# Designing a nanobody against a Bacteroidota flavodoxin

The starting design is a 113-residue nanobody (VHH) that cannot be placed on its target with any confidence, so there is no dependable interface to inspect at the outset. The target is a flavodoxin from Bacteroidota, or possibly one domain of it.

Target sequence: MSKIGLFFGPEKGSVHRAAEKVAAAIGEDQVDMISVNNATASDLEKYDKIIFGISTVGKETWDSEYSNTDWAKFFPEVSKAAYKGQVVAIFGLGDHITYPEHFVNAIGRLAKELMKQNVKLVGSVSPEGYEFDDSEALIDGQFAGLPLDEDFEPELTDERIAAWLQSIQPDFGF

Starting nanobody: DVQLQASGGGSVQAGGSLRLSCVASQNVSSLLGVGWYRQVPGSQRERVALINSRGIEYAGSVEGRFTISRDNAKNSIYLQMNNLKPEDSAVYYCRAADRRFYWGQGTQVTVSS

A model of the two together, with the target as the first chain:
């Protein structure tokens, strides 16, 4: 019985709370929650099934310039890991009111890196039901992971998580 | 749906001022975000200013010169544009959000040197 590795960051904010909801909906005994702070490629290699929780919130995102954020430090580790066909899914926070031109871009950047790797990326989401101007997360007309807006649409988060988990459950086996 | 009517554009010499107005069909205090965008022909619309629950944001090119505000009694959003430059010439649009985006008609601003 292999556990799911849920790698999330930053801690103590909306991504952390969303990660807790995801873990609880799967079953906390089936999920190792791992902060990306000081996580390494070898931590990723321990899991056959991986969920990433990432954020694109605030005036300046980590992806507008390199910074000392936890995800900026962890992203090279995602590139270094020796993947063996892991099943991978992504959820991420965005603010569609404040940053509609960069909506959940971090999902897209992580997904594009993972697409170079020996993984099975699942959990794409239709843009129907989302309002935004542009997003790097749209790949072949679908978001490459689950967008959540904890700033302006928090009331939709529970149903979005539930539907998304239902969609990835066949690949993850929970 | 939110309907928006923008006005107040015109011609002005560099260094001058203009005040744009945008009247909303519902109470502006109930909207999640309100802002101003501008577009030069052949370019994408760019955000100039935004008000939402996080506060007020300005494009770097207009910060210190432009002021966005709202007047709940008049159901209106304003853009005070001071020290105008020829580079500020564009069609200006207001935008509002209640989770979906709504656009006003454009109003032309022309700044001559």
């Amino acid at each position: 019985m292999s556990k799911i590795g849920l790698f999330f960051g930053p801690e103590k904010g909306s991504v952390h709370r969303a990660a807790e909801k995801v873990a609880a909906a799967i079953g906390e005994d089936q999920v190792d929650m791992i902060s990306v702070n000081n996580a390494t490629a070898s931590d990723l290699e321990k899991y056959d099934k991986i969920i990433f929780g990432i954020s694109t919130v605030g005036k300046e995102t980590w992806d507008s310039e390199y910074s000392n954020t936890d995800w900026a430090k962890f992203f090279p580790e995602v590139s270094k890991a020796a993947y063996k066909g892991q099943v991978v899914a992504i959820f991420g926070l965005g603010d569609h009111i404040t940053y509609p031109e960069h909506f959940v871009n971090a999902i897209g950047r992580l997904a594009k890196e993972l697409m170079k790797q020996n993984v099975k990326l699942v959990g794409s989401v239709s843009p129907e039901g989302y309002e935004f101007d542009d997003s790097e997360a749209l790949i072949d007309g679908q978001f490459a992971g689950l967008p959540l807006d904890e700033d302006f649409e928090p009331e939709l988060t529970d149903e979005r998580i539930a539907a998304w988990l239902q969609s990835i459950q066949p690949d993850f086996g929970f | 749906d939110v309907q928006l009517q923008a006005s107040g554009g015109g011609s002005v010499q560099a260094g001058g001022s203009l005040r744009l107005s945008c009247v909303a069909s519902q109470n502006v205090s109930s909207l999640l975000g309100v802002g101003w965008y501008r577009q030069v022909p052949g370019s994408q619309r760019e955000r100039v200013a935004l008000i939402n629950s996080r506060g007020i944001e300005y494009a770097g090119s207009v910060e210190g010169r432009f002021t966005i505000s709202r007047d709940n009694a008049k159901n209106s959003i304003y853009l005070q544009m001071n020290n105008l430059k020829p580079e500020d010439s564009a069609v200006y649009y207001c935008r509002a959000a209640d989770r979906r985006f709504y656009w006003g008609q454009g109003t032309q601003v022309t700044v001559s040197s």

All structures and binding outcomes here come from computation, not measurement. Each step makes one substitution in the parent sequence, meaning the best design so far, and is judged against it. Residues are numbered sequentially along each chain, not by an antibody scheme.

## Step 1: R99K

R99K, in CDR3, is predicted to be helpful. The nanobody now has a definite pose, in which K99 makes a backbone hydrogen bond with target H96. Lysine keeps the positive charge but has a smaller tip, which may be easier to accommodate. A backbone bond does not itself explain that preference, however, and there are no reliable arginine contacts to compare. This variant becomes the parent sequence.

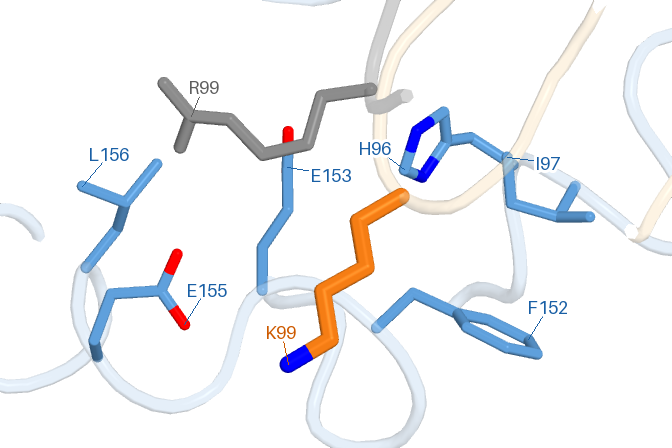
R99K near target H96, F152 and E155, with the old side chain gray, the new one orange and target residues blue. In every panel, a dashed line is a polar contact in that particular model; the text goes by what most predictions agree on, which may be fewer bonds.

## Step 2: D98G

Changing CDR3's D98 to glycine is predicted to be very harmful. The aspartate only grazes target I97 and F152, yet without it the binding mode becomes uncertain. Such faint contacts do not account for the loss. Glycine may give the loop too much freedom to hold its shape. D98 stays.

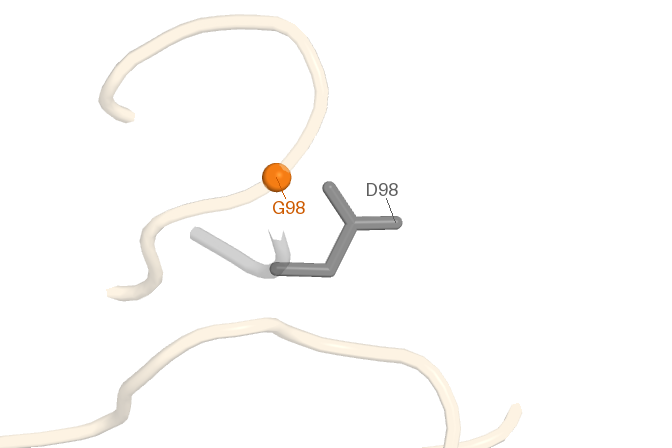
D98G, with no target residue close enough to be drawn.

## Step 3: F101Y

F101Y, also in CDR3, is predicted to be severely harmful. In the parent sequence, the phenylalanine nestles among target H96, I97, E131 and F132, and forms a backbone hydrogen bond with E131. The tyrosine variant has no trustworthy placement. Only a hydroxyl has been added, so the site probably lacks either room or a bonding partner for it. The substitution is dropped.

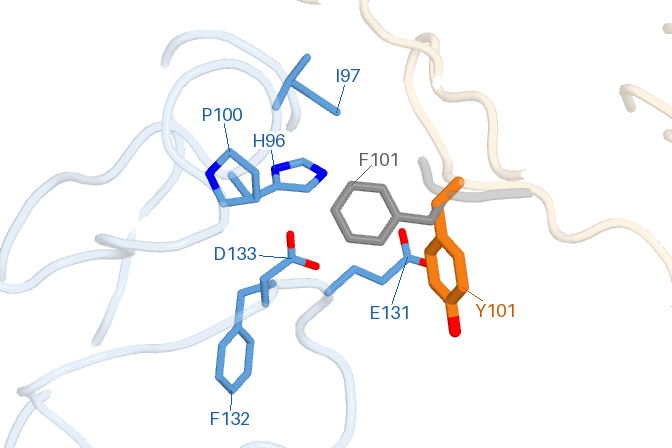
F101Y laid onto the earlier design's pose, beside target H96, I97, E131 and F132.

## Step 4: L50K

In CDR2, L50K is predicted to be harmful. The leucine just brushes target P100, and with lysine the pose is no longer dependable. Acidic target residues E101 and D133 are nearby, but proximity does not guarantee a salt bridge. A charged group may be costly next to the nonpolar proline ring. Leucine is retained.

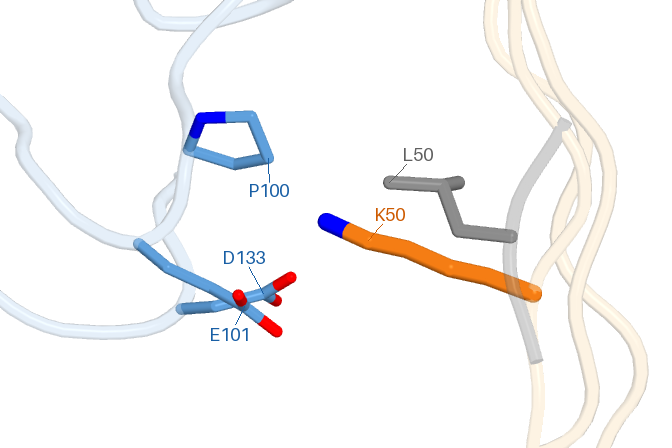
L50K near target P100, E101 and D133.

## Step 5: F101N

F101N is predicted to be strongly harmful. The CDR3 ring that lies against target H96, I97, E131 and F132 gives way to a small polar amide, and the nanobody no longer settles into a clear position. Asparagine presumably cannot replace that broad nonpolar surface. The parent sequence is unchanged.

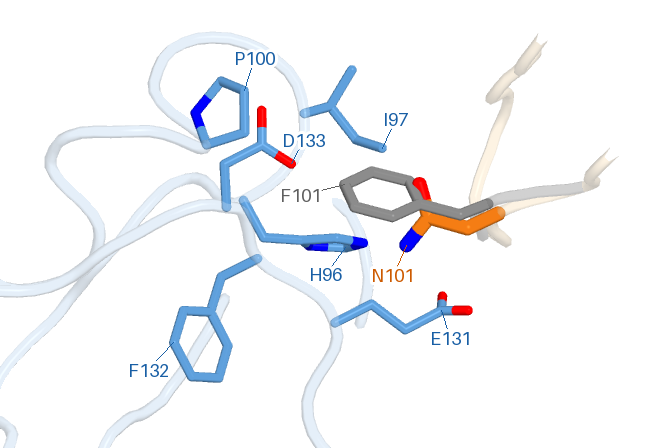
F101N overlaid on the earlier design's pose, with target H96, I97, E131 and F132.

## Step 6: F101G

Removing the side chain altogether with F101G is predicted to be harmful. The nanobody adopts a different pose, where the glycine makes only a glancing contact with target I97. Its position loses the packing with target H96, E131 and F132, along with the backbone bond to E131. The ring therefore seems to help set the orientation of the whole binder, and it is kept.

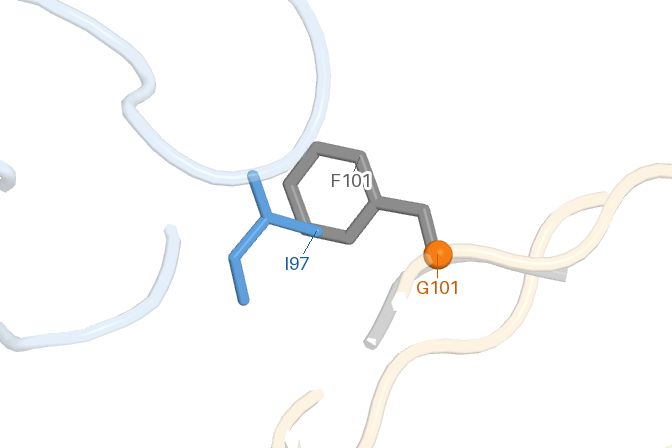
F101G near target I97, with the old binder laid onto the new pose.

## Step 7: L32Y

The CDR1 substitution L32Y is predicted to be highly harmful. Leucine rests against target I97 and F152, a hydrophobic pair, whereas the tyrosine variant cannot be positioned reliably. An aromatic ring might seem a natural partner for phenylalanine, but this one may be too bulky or too polar at its tip. It is not carried forward.

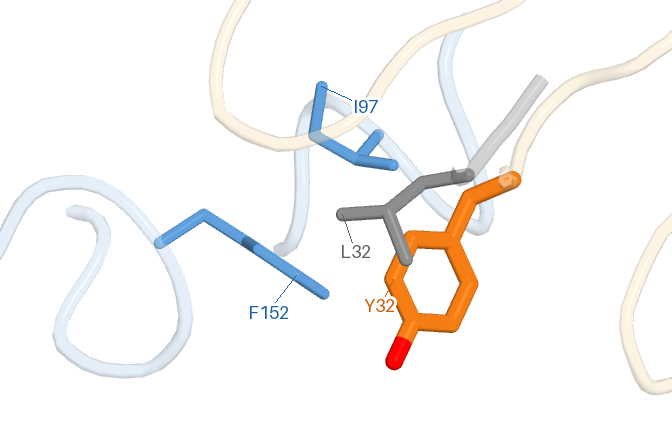
L32Y beside target I97 and F152.

## Step 8: F101H

F101H is predicted to be harmful. Histidine still lies against target H96 and I97, adds contact with target P100 and hydrogen bonds to the H96 backbone. It loses phenylalanine's contacts with target E131 and F132.

The pose also shifts. Framework Y37 trades its hydrogen bond and packing with target D133 for the same contacts with target E101, and binder R47 replaces binder N52 in bonding to the backbone of target T98. The new bonds apparently do not repay what is lost. Phenylalanine stays, having outperformed a larger ring, a smaller polar ring, an amide and glycine.

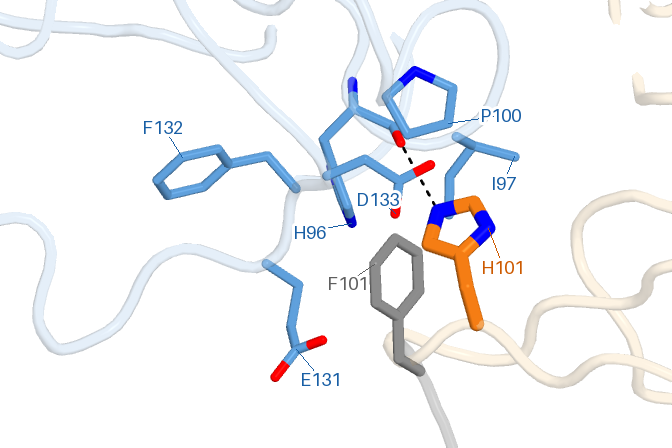
F101H among target H96, I97, P100, E131 and F132.

## Step 9: L32I

Even the conservative L32I is predicted to be harmful. Isoleucine touches target I97 and F152 just as leucine does, so the contacts do not explain the difference. Its branch sits closer to the backbone, which could disturb the conformation of CDR1. The parent sequence keeps leucine.

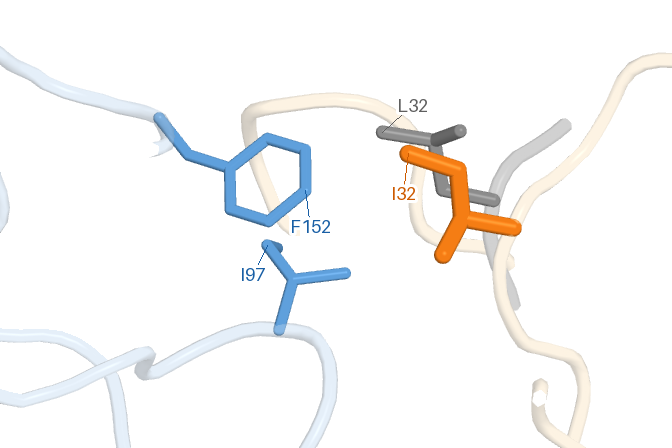
L32I next to target I97 and F152.

## Step 10: R54N

R54N, in CDR2, is predicted to be harmful. Arginine lies along target T98 and Y99, hydrogen bonds to the T98 backbone and forms a salt bridge with target E101. Asparagine retains only the Y99 contact. Being shorter and neutral, it probably lacks both the reach and the charge this spot favors. R54 remains.

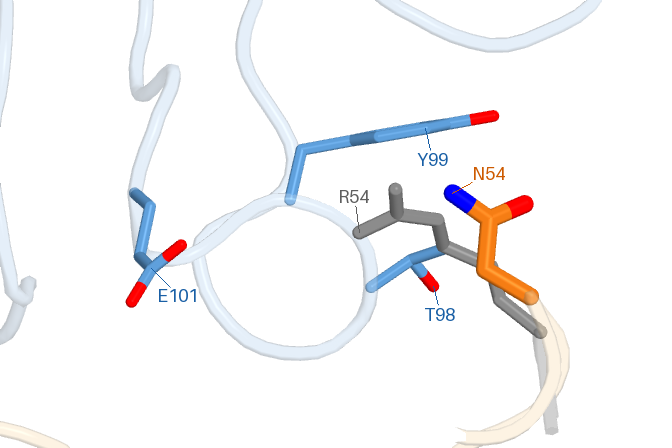
R54N with target T98, Y99 and E101.

## Step 11: L32V

For L32V, the prediction is very harmful. Leucine's fit against target I97 and F152 is replaced by an uncertain binding mode. Valine branches next to the backbone like isoleucine and is also shorter, so it may combine an awkward shape with poorer coverage of the patch. It is discarded.

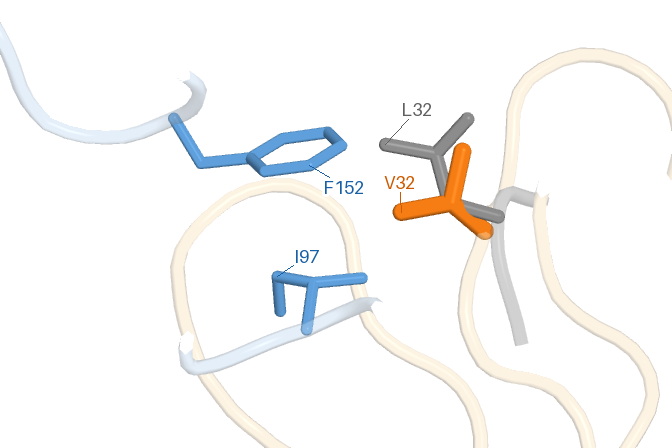
L32V alongside target I97 and F152.

## Step 12: R100L

R100L, in CDR3, is predicted to be seriously harmful. The arginine makes only marginal contact with target I97 and E131, but the leucine variant has no well-defined pose. The direct contacts explain little. Positive charge may matter at longer range near this acidic surface, or a hydrophobic residue may alter the loop. Arginine is kept.

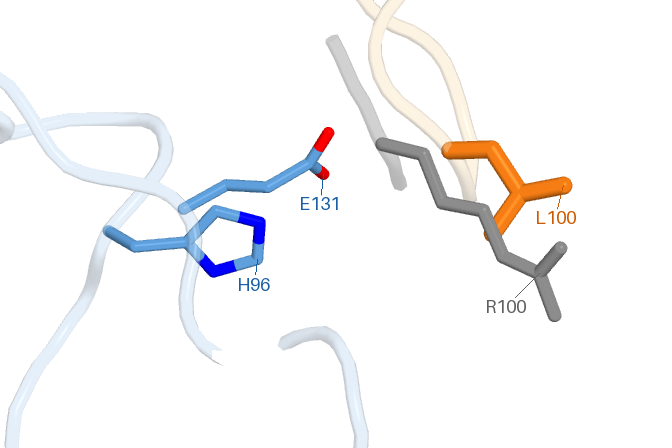
R100L placed on the earlier design's pose, near target H96 and E131.

## Step 13: L32P

L32P is predicted to be helpful. Proline keeps leucine's contact with target F152 while giving up the one with I97. The gains appear in CDR3, where binder K99 forms a salt bridge with target E155 and binder R100 now leans against target E131.

Proline restricts the backbone, so it may hold CDR1 in a shape that lets CDR3 seat better. Given how tyrosine, isoleucine and valine fare here, shape seems to matter more than size or hydrophobicity alone. The parent sequence now carries R99K and L32P.

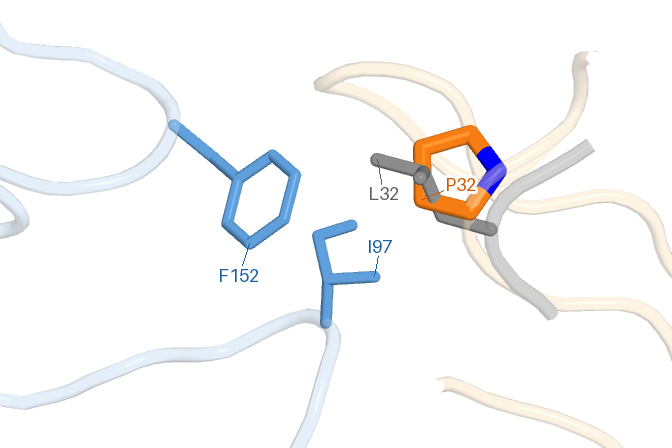
L32P by target I97 and F152.

## Step 14: A97L

Enlarging CDR3's alanine with A97L is predicted to be extremely harmful. The methyl group sits directly against target I97, and with leucine in its place no reliable pose emerges. The likeliest reading is that the space is already filled and extra carbons push the surfaces apart. Alanine stays.

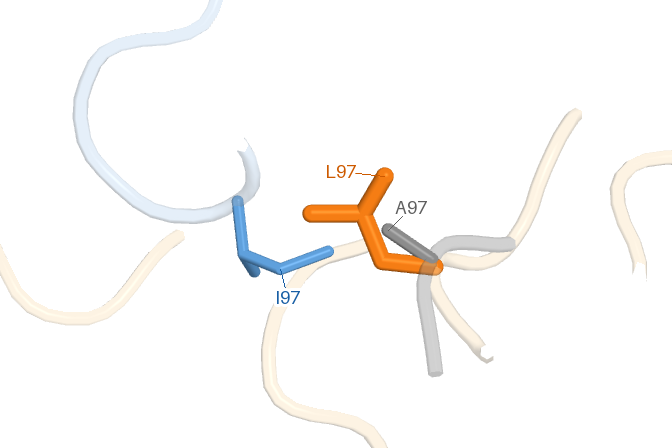
A97L superimposed on the earlier design's pose, next to target I97.

## Step 15: S53R

S53R, in CDR2, is predicted to be very helpful. Serine only skims target T98. Arginine hydrogen bonds to that residue, forms a salt bridge with target D95 and lies against target F152. Binder P32 also gains contact with target I97.

Two salt bridges disappear, one from binder R47 to target D133 and one from binder R54 to target E101. The trade probably pays because a single long side chain now links two target loops through charge, hydrogen bonding and packing. S53R joins the parent sequence.

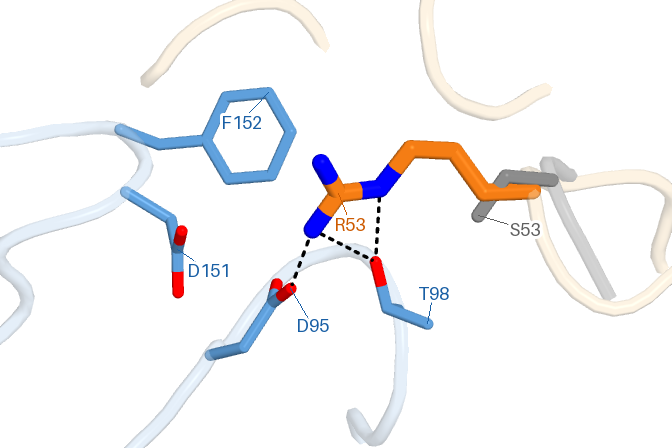
S53R among target D95, T98, D151 and F152.

## Step 16: D98G

With L32P and S53R now present, D98G is again predicted to be very harmful. The CDR3 aspartate makes just a light contact with target I97, and glycine once more leaves the pose unresolved. The same result in two backgrounds supports a role in shaping the loop, though the contacts cannot establish it. D98 is retained.

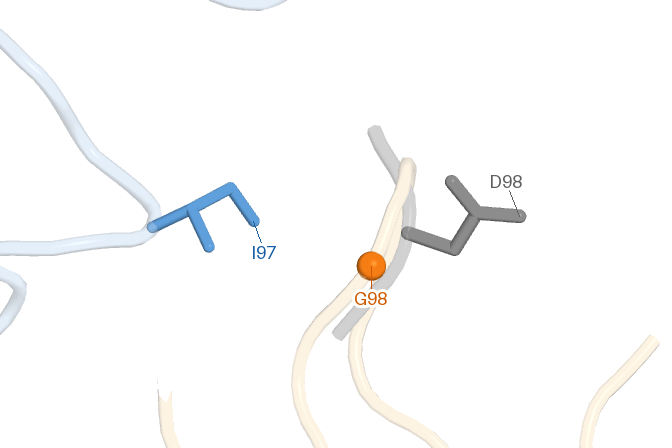
D98G close to target I97.

## The resulting design

The best design comes from step 15 and carries L32P, S53R and R99K. It is predicted to bind far better than the starting nanobody, and its interface is modelled with confidence.

Final nanobody: DVQLQASGGGSVQAGGSLRLSCVASQNVSSLPGVGWYRQVPGSQRERVALINRRGIEYAGSVEGRFTISRDNAKNSIYLQMNNLKPEDSAVYYCRAADKRFYWGQGTQVTVSS

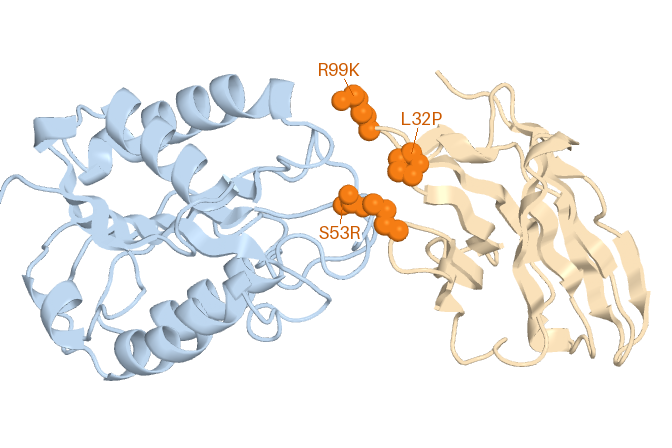
The whole final complex, with the target pale blue, the binder pale orange and side chains that differ from the start as orange spheres.

## What this target wants from a binder

The predictions favor a site made mostly of target loops, spanning D95 to E101, E131 to D133 and D151 to E153, with E155 on a helix.

At its nonpolar patches, they favor a close fit. Binder P32 meets target I97 and F152, the small A97 rests on target I97, and L50 covers target P100. Binder F101 lies against target H96, E131 and F132, and every replacement tried there does worse.

Around those patches, they favor long, positive side chains facing the target's acids. Binder R53 pairs with D95, K99 with E155, R100 with E131, R95 with D133 and R47 with E101. Binder R54 lies along target T98 and Y99. Hydrogen bonds run from binder Y37 to target D133 and from binder N52 to the backbone of target I97 and T98. Binder R47, R95, Y37 and N52 are never varied, so their importance is only inferred. Binder E57 sits near the like-charged target E101, a possible weakness that remains untested.

On the binder, the predictions argue against added bulk at 97, lysine at 50, and tyrosine, isoleucine or valine at 32. They also disfavor glycine at 98, leucine at 100 and asparagine at 54. Positive charge is favored where it can reach a partner, and residues that hardly meet the target may still be worth preserving.